Binder substitutions against a Pseudomonas DUF1652 protein

The target is a DUF1652 domain-containing protein from Pseudomonas, possibly a single domain of the full protein.

Target sequence: MYSKPDIQRILETAFLPSKCECVVSGNDSFSVKLINPASGDIELYVAAISWSELSTSRSIAKLVLSLKEQRDLMGKMELSMKRLG

Starting minibinder sequence: SSESEEEKKKRIIRKLEEITDEPSEPNEEFKKRAIAAIESGDKEALKELAKILKKGKFSRRINLKLKKVFVEALENL

In silico complex, binder last:
């Protein structure tokens, strides 16, 4: 039911105001890069996501939730790493 | 809130050890390295592990629960 462009649009919308760049990385996979629109900093980069994992609305929703969690976690990690210097 | 540094290390290491779902070589290797770095206070090892989490393909292979506890360790050192 979901085409690759449909999945891309869903992901791009889910992360606004962050820019979501979806890039095909071979025949069967893609990467997601979330970018802070004000600073241009990369908030999250996840590679090797299989299109076949996203066959249902439930699987797409699970990916979105996971990516939001991972973005928050990467922010905490970056802040802690700056403190450690 | 008066938890000692040693008590924090032990609590966090225990959390890492309790994560046994989705066993795989990348997860077990990351877990072992994280426990060792936390126990020894090795900041360079912690930084190396953080770099792995920033690499999109390798990060995808690491269990999210492990990532969460590892970042908790970084926040609490």
């Amino acid at each position: 039911m979901y085409s690759k462009p449909d999945i891309q649009r869903i992901l791009e919308t889910a992360f606004l105001p962050s820019k979501c760049e979806c890039v095909v990385s071979g025949n069967d996979s893609f990467s997601v890069k979330l970018i802070n629109p004000a600073s241009g900093d990369i908030e999250l980069y996840v590679a090797a996501i299989s299109w076949s994992e996203l066959s249902t609305s439930r699987s797409i929703a699970k990916l979105v939730l996971s990516l939001k969690e991972q973005r928050d976690l990467m922010g905490k990690m970056e802040l802690s790493m700056k403190r450690l210097g | 809130s008066s938890e000692s540094e040693e008590e924090k290390k032990k609590r966090i290491i225990r959390k890492l050890e309790e994560i046994t779902d989705e066993p795989s070589e990348p997860n077990e290797e990351f877990k072992k390295r994280a426990i060792a770095a936390i126990e020894s206070g090795d900041k360079e090892a912690l930084k190396e592990l953080a770099k792995i989490l920033k690499k999109g393909k390798f990060s995808r292979r690491i269990n999210l629960k492990l990532k969460k506890v590892f970042v908790e360790a970084l926040e609490n050192l």

Every structure and binding change described here is a computed prediction, and none is a laboratory measurement.

The first design makes K57V and L64F in the binder, and predicted affinity is higher. In the binder's fourth helix, Leu64 only grazes target Glu69, Gln70 and Leu73, whereas the larger Phe64 lies against them. Loop position 57 stays marginal beside target Ala47, and binder Lys68 loses its salt bridge to target Glu69. Fuller packing may explain the gain, though neither substitution is tested alone. This becomes the running best.

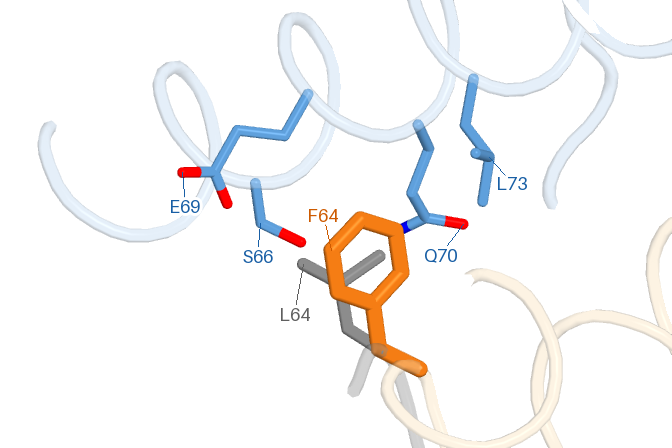
L64F beside target Ser66, Glu69, Gln70 and Leu73, with the old side chain gray, the new one orange and target residues blue. Dashes in these pictures mark polar contacts in a single prediction; the text goes by what most predictions agree on, which may be fewer bonds.

Adding G56V and K67S is expected to hurt. Binder Gly56 makes a backbone hydrogen bond to target Ala47, while Val56 has no lasting contact, perhaps because valine cannot adopt the same loop shape. Binder Lys67 hydrogen-bonds to target Gln70, but the short Ser67 only brushes target Leu73. Both are dropped.

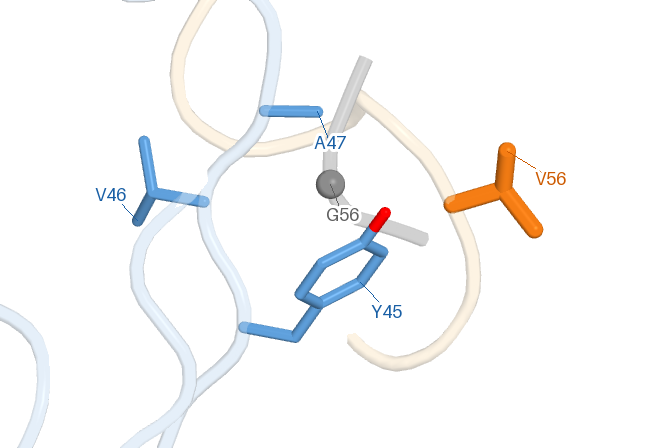
G56V near target Tyr45, Val46 and Ala47.

The combination of L53G, R60Y and V71L is predicted to be very harmful. In the running best, binder Leu53 and Val71 both meet target Met77, and binder Arg60 lies along target Val46 to Ile49 and pairs with target Glu53. The variant cannot be placed reliably, so the cause is uncertain, although glycine in a helix and the lost charge are plausible liabilities. None is kept.

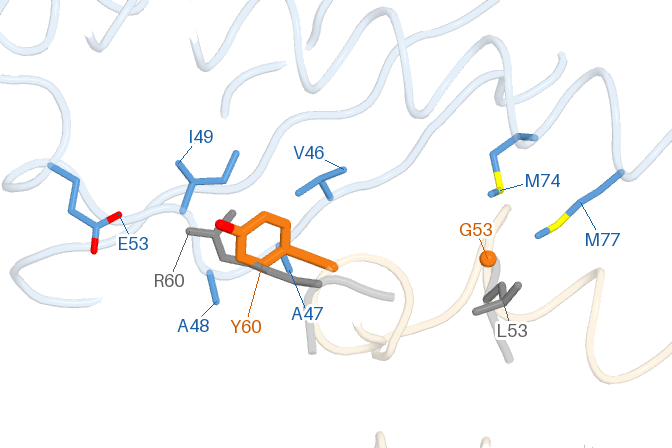
R60Y and L53G, with target Val46 to Ile49, Glu53, Met74 and Met77.

With R60S, N63M and K67I, predicted affinity rises. Binder Ser60 gives up arginine's salt bridge but keeps contact with target Ala48 and Ile49, and it joins binder Phe58 in backbone hydrogen bonding to target Ala47. Binder Met63 reaches target Val46, where asparagine had no steady partner. Binder Ile67 trades a hydrogen bond for packing against target Gln70, Leu73 and Met74. Nonpolar cover and closer backbone pairing probably suit this surface, and all three enter the running best.

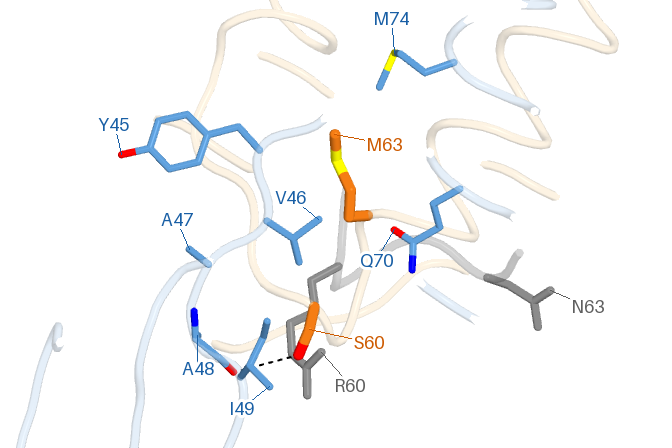
R60S and N63M, with target Tyr45 to Ile49, Gln70 and Met74.

K47A, F64W and I67V together are expected to hurt badly. Binder Lys47, in the third helix, lies across target Met81 and Leu84 and hydrogen-bonds to the target Gly85 backbone; alanine hardly reaches this patch. Despite its size, binder Trp64 retains only target Gln70, which binder Val67 loses. Binder Met63 also leaves target Val46. Thinner packing is the likely problem, and the design is set aside.

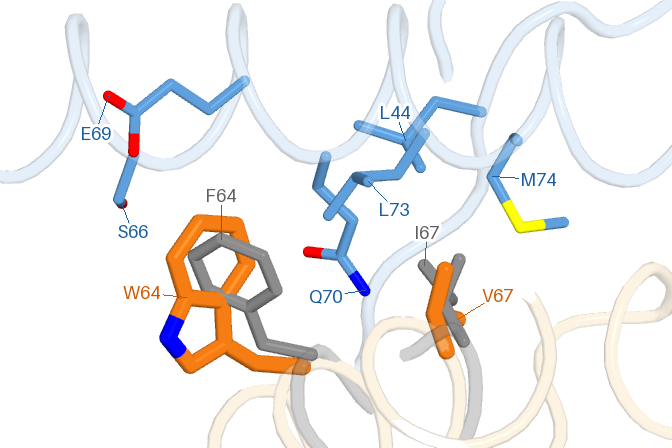
F64W and I67V among target Leu44, Ser66, Glu69, Gln70, Leu73 and Met74.

Predicted affinity is also far lower with L53N, F70A and V71I. Binder Leu53 and Phe70 only skim target Met77 in the running best, while binder Val71 rests against target Lys76 and Met77. No dependable complex emerges to explain the loss. Leu53 and Phe70 may support the binder's own helices, a job that polar or small replacements would do poorly. The running best stands.

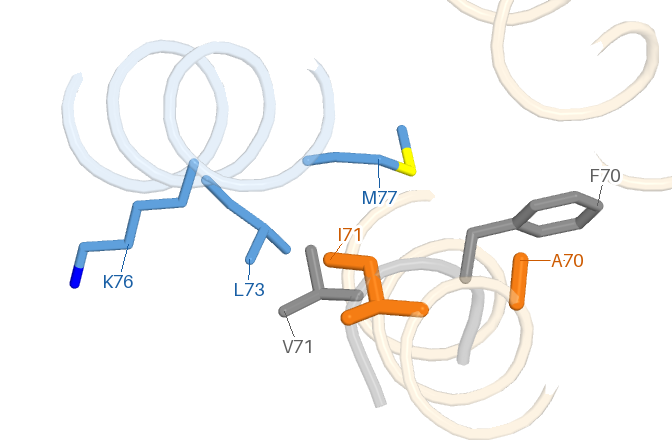
V71I and F70A opposite target Leu73, Lys76 and Met77.

A design carrying A50W, K55M and M63Y is predicted to be strongly harmful. Binder Ala50 sits against target Met77 and Met81, binder Lys55 grazes target Tyr45, and binder Met63 covers target Val46. The new rings may be too bulky for these sites, but the modelled placement is too uncertain to show it. All three are discarded.

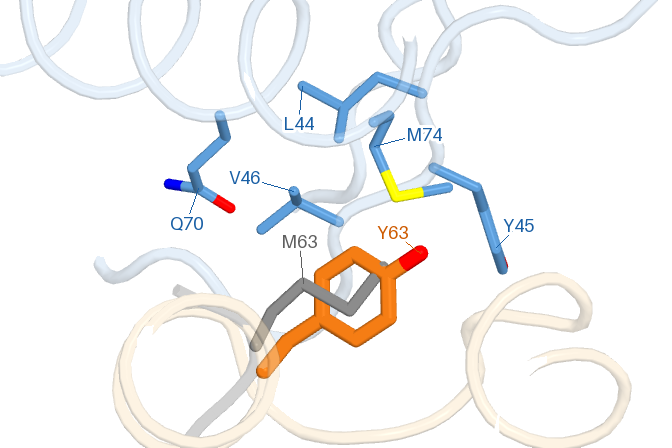
M63Y near target Leu44, Tyr45, Val46, Gln70 and Met74.

F58I, M63I and F70Q lower predicted affinity sharply. Binder Ile58 loses the backbone hydrogen bond that Phe58 makes to target Ala47, possibly because a side chain branched close to the backbone reshapes the loop. Binder Ile63 still meets target Val46, and binder Gln70 gains contact with target Met77, though it puts a polar group where a ring may support the fold. These are not carried forward.

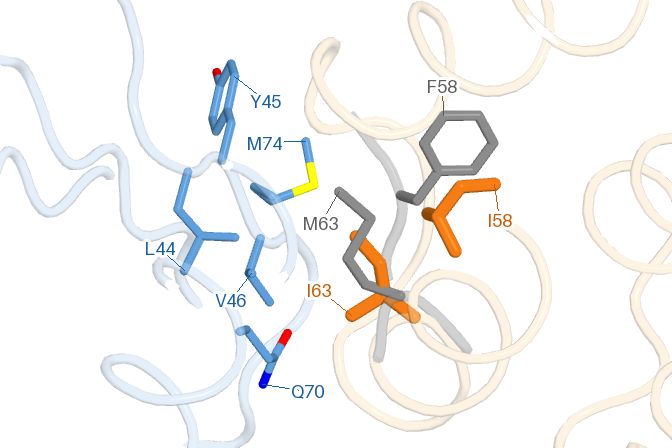
M63I and F58I, with target Leu44, Tyr45, Val46, Gln70 and Met74.

S59T, F70Y and L74Y are likewise expected to hurt a great deal. Binder Tyr70 settles against target Met77, and binder Tyr74 adds target Ser80 to leucine's partners, target Met81 and Leu84. Binder Thr59 remains peripheral, but its neighbor Ser60 loses its hold on target Ala47 and Ile49. A loosened loop may outweigh the added helix packing, and the running best is unchanged.

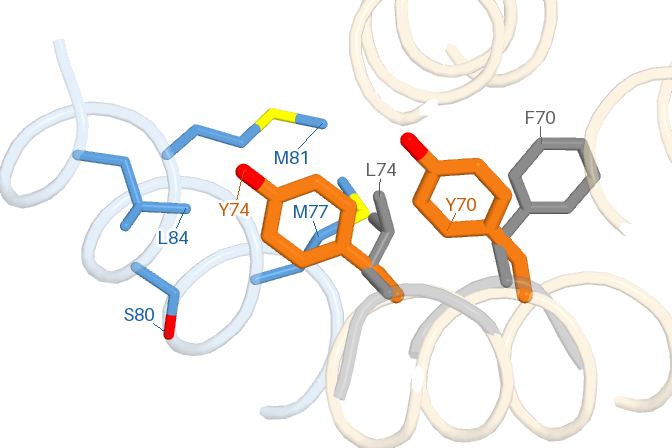
L74Y and F70Y facing target Met77, Ser80, Met81 and Leu84.

Combining K47I, V57G and F64L is expected to help. Binder Gly57 exchanges valine's packing against target Tyr45 and Ala47 for a backbone hydrogen bond to Tyr45, perhaps through greater flexibility. Binder Ile47 keeps only target Leu84. Binder Leu64 lets go of target Leu73, while the salt bridge from binder Lys68 to target Glu69 returns. Phenylalanine at 64 is evidently not essential. This is the new running best.

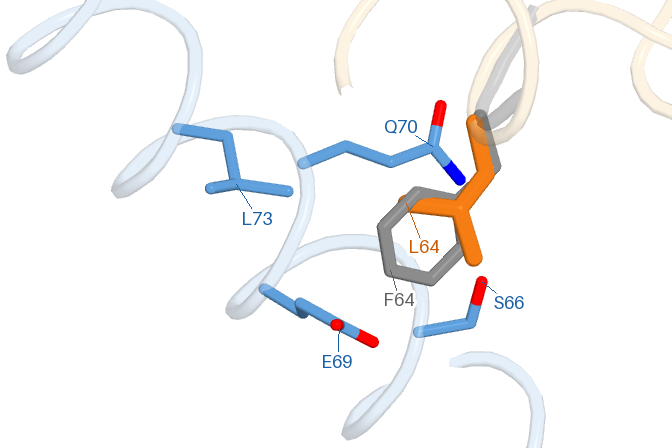
F64L beside target Ser66, Glu69, Gln70 and Leu73.

A50G, K54L and L64F are predicted to be harmless together, with no clear gain. Binder Gly50 withdraws from target Met77 and Met81, while binder Leu54 spreads over them and gives up lysine's hydrogen bond to the target Ile42 backbone. Binder Phe64 regains target Leu73, again with loss of the binder's Lys68 salt bridge. The exchanges may cancel, and none is adopted.

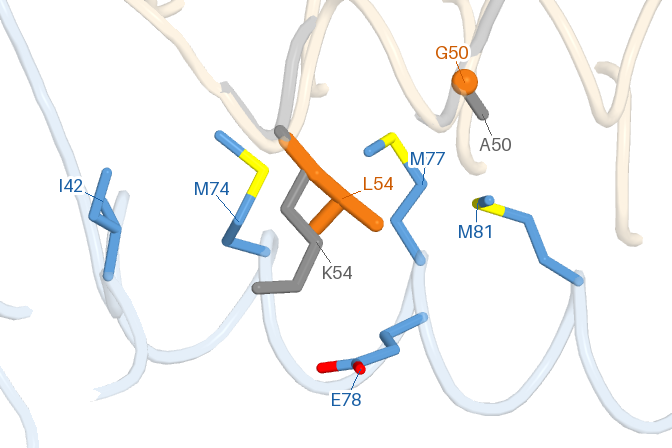
K54L and A50G, with target Ile42, Met74, Met77, Glu78 and Met81.

Predicted affinity falls with A50P and L53E, and the binder shifts on the target. Both positions leave target Met77: binder Pro50 moves to target Tyr45 and Met74, and binder Glu53 forms a salt bridge with target Lys33. Binder Gly57 loses its backbone bond to target Tyr45. A helix-disrupting proline and a charge probably suit the methionine patch poorly, and both are dropped.

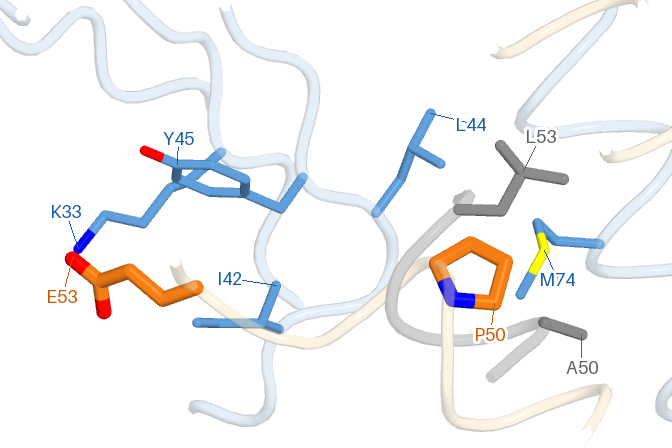
L53E and A50P, with the old binder laid onto the new pose, near target Lys33, Ile42, Leu44, Tyr45 and Met74.

The set I47E, F58M and E75L is predicted to be harmful. Binder Glu47 meets target Met81 instead of Leu84, bringing charge to a nonpolar patch. Binder Leu75 contacts target Ser80 but cannot form glutamate's salt bridge with target Lys76. Binder Met58 preserves the backbone bond to target Ala47. The charge changes are plausible causes, and the running best stays.

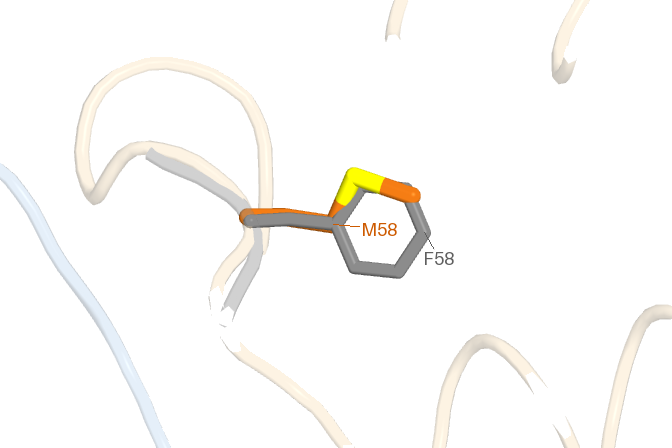
F58M, with no target residue close enough to be drawn.

I47K, A50G and L74F leave predicted affinity about level. Binder Lys47 reaches target Leu84 as isoleucine does. Binder Phe74 extends leucine's coverage to target Met77 and Met81, possibly compensating as binder Gly50, Lys51 and Leu53 pull away from those methionines. The design is not taken forward.

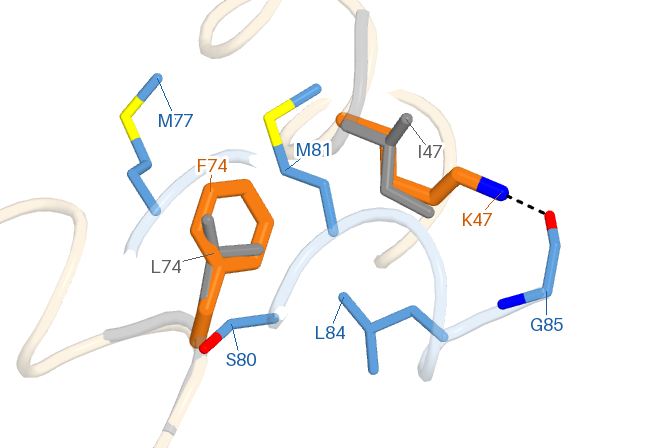
L74F and I47K, with target Met77, Ser80, Met81, Leu84 and Gly85.

F58Y with I67L is expected to make little difference. Binder Tyr58 keeps the backbone bond to target Ala47, and binder Leu67 adds target Met77 to isoleucine's contacts. Meanwhile binder Ser60 swaps target Ala48 and Ile49 for target Gln70, and the binder's Glu75 salt bridge disappears. These conservative substitutions seem tolerated but are not retained.

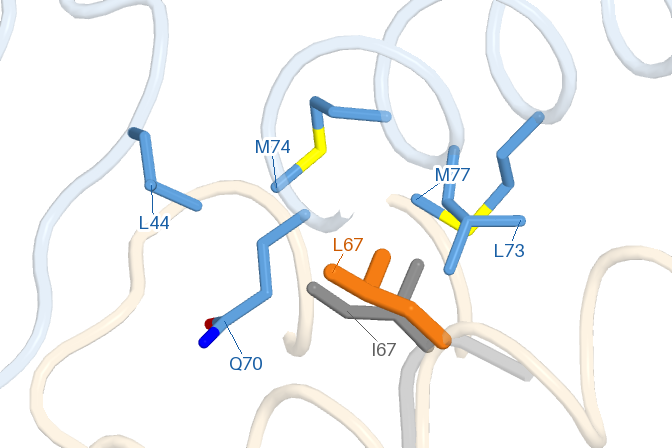
I67L among target Leu44, Gln70, Leu73, Met74 and Met77.

With K54Y, F58V and K68V, predicted affinity is much lower. Binder Tyr54 keeps the bond to target Ile42 and adds target Met77, and binder Val58 still pairs with target Ala47. Binder Val68 loses lysine's salt bridge to target Glu69 and most contact with target Leu73. Earlier designs fare well without that bridge, so the contacts do not fully explain the drop. The substitutions are rejected.

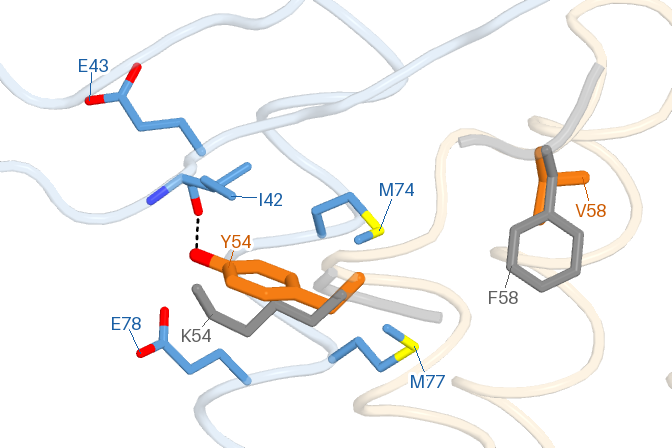
K54Y and F58V, with target Ile42, Glu43, Met74, Met77 and Glu78.

The best design overall is the one produced by K47I, V57G and F64L. It differs from the start by K47I, K57G, R60S, N63M and K67I, with a confidently modelled interface and much higher predicted affinity.

Final sequence: SSESEEEKKKRIIRKLEEITDEPSEPNEEFKKRAIAAIESGDKEALIELAKILKKGGFSSRIMLKLIKVFVEALENL

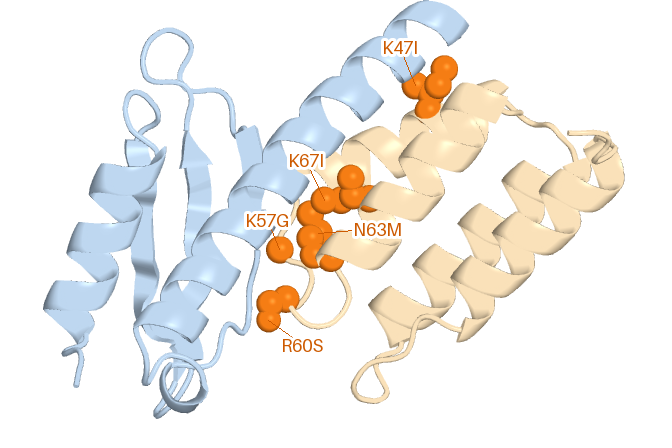
The final complex, with the target pale blue, the binder pale orange and side chains that differ from the start as orange spheres.

The predictions favor a binder that pairs backbone with target Tyr45 to Ala48 while covering the helix face of target Leu73, Met74, Met77, Met81 and Leu84. Since substitutions always come in groups, individual preferences are inferences. In the binder's loop, they point to glycine at 56 and 57, phenylalanine or tyrosine at 58 and serine at 60. On its helices, they favor methionine at 63 against target Val46, isoleucine or leucine at 67, leucine or phenylalanine at 64 and 74, a small residue at 50, and isoleucine or lysine at 47. Binder Leu53, Phe70 and Val71, around target Met77, are best left alone, since every design changing them has lower predicted affinity. Binder Lys68 and Glu75 complement target Glu69 and Lys76, though neither bridge appears indispensable.

The predictions argue against tryptophan at binder positions 50 and 64, proline at 50, tyrosine or isoleucine at 63, valine or isoleucine at 58, and acidic residues at 47 and 53. They also discourage adding helix contacts at the expense of the loop's backbone pairing.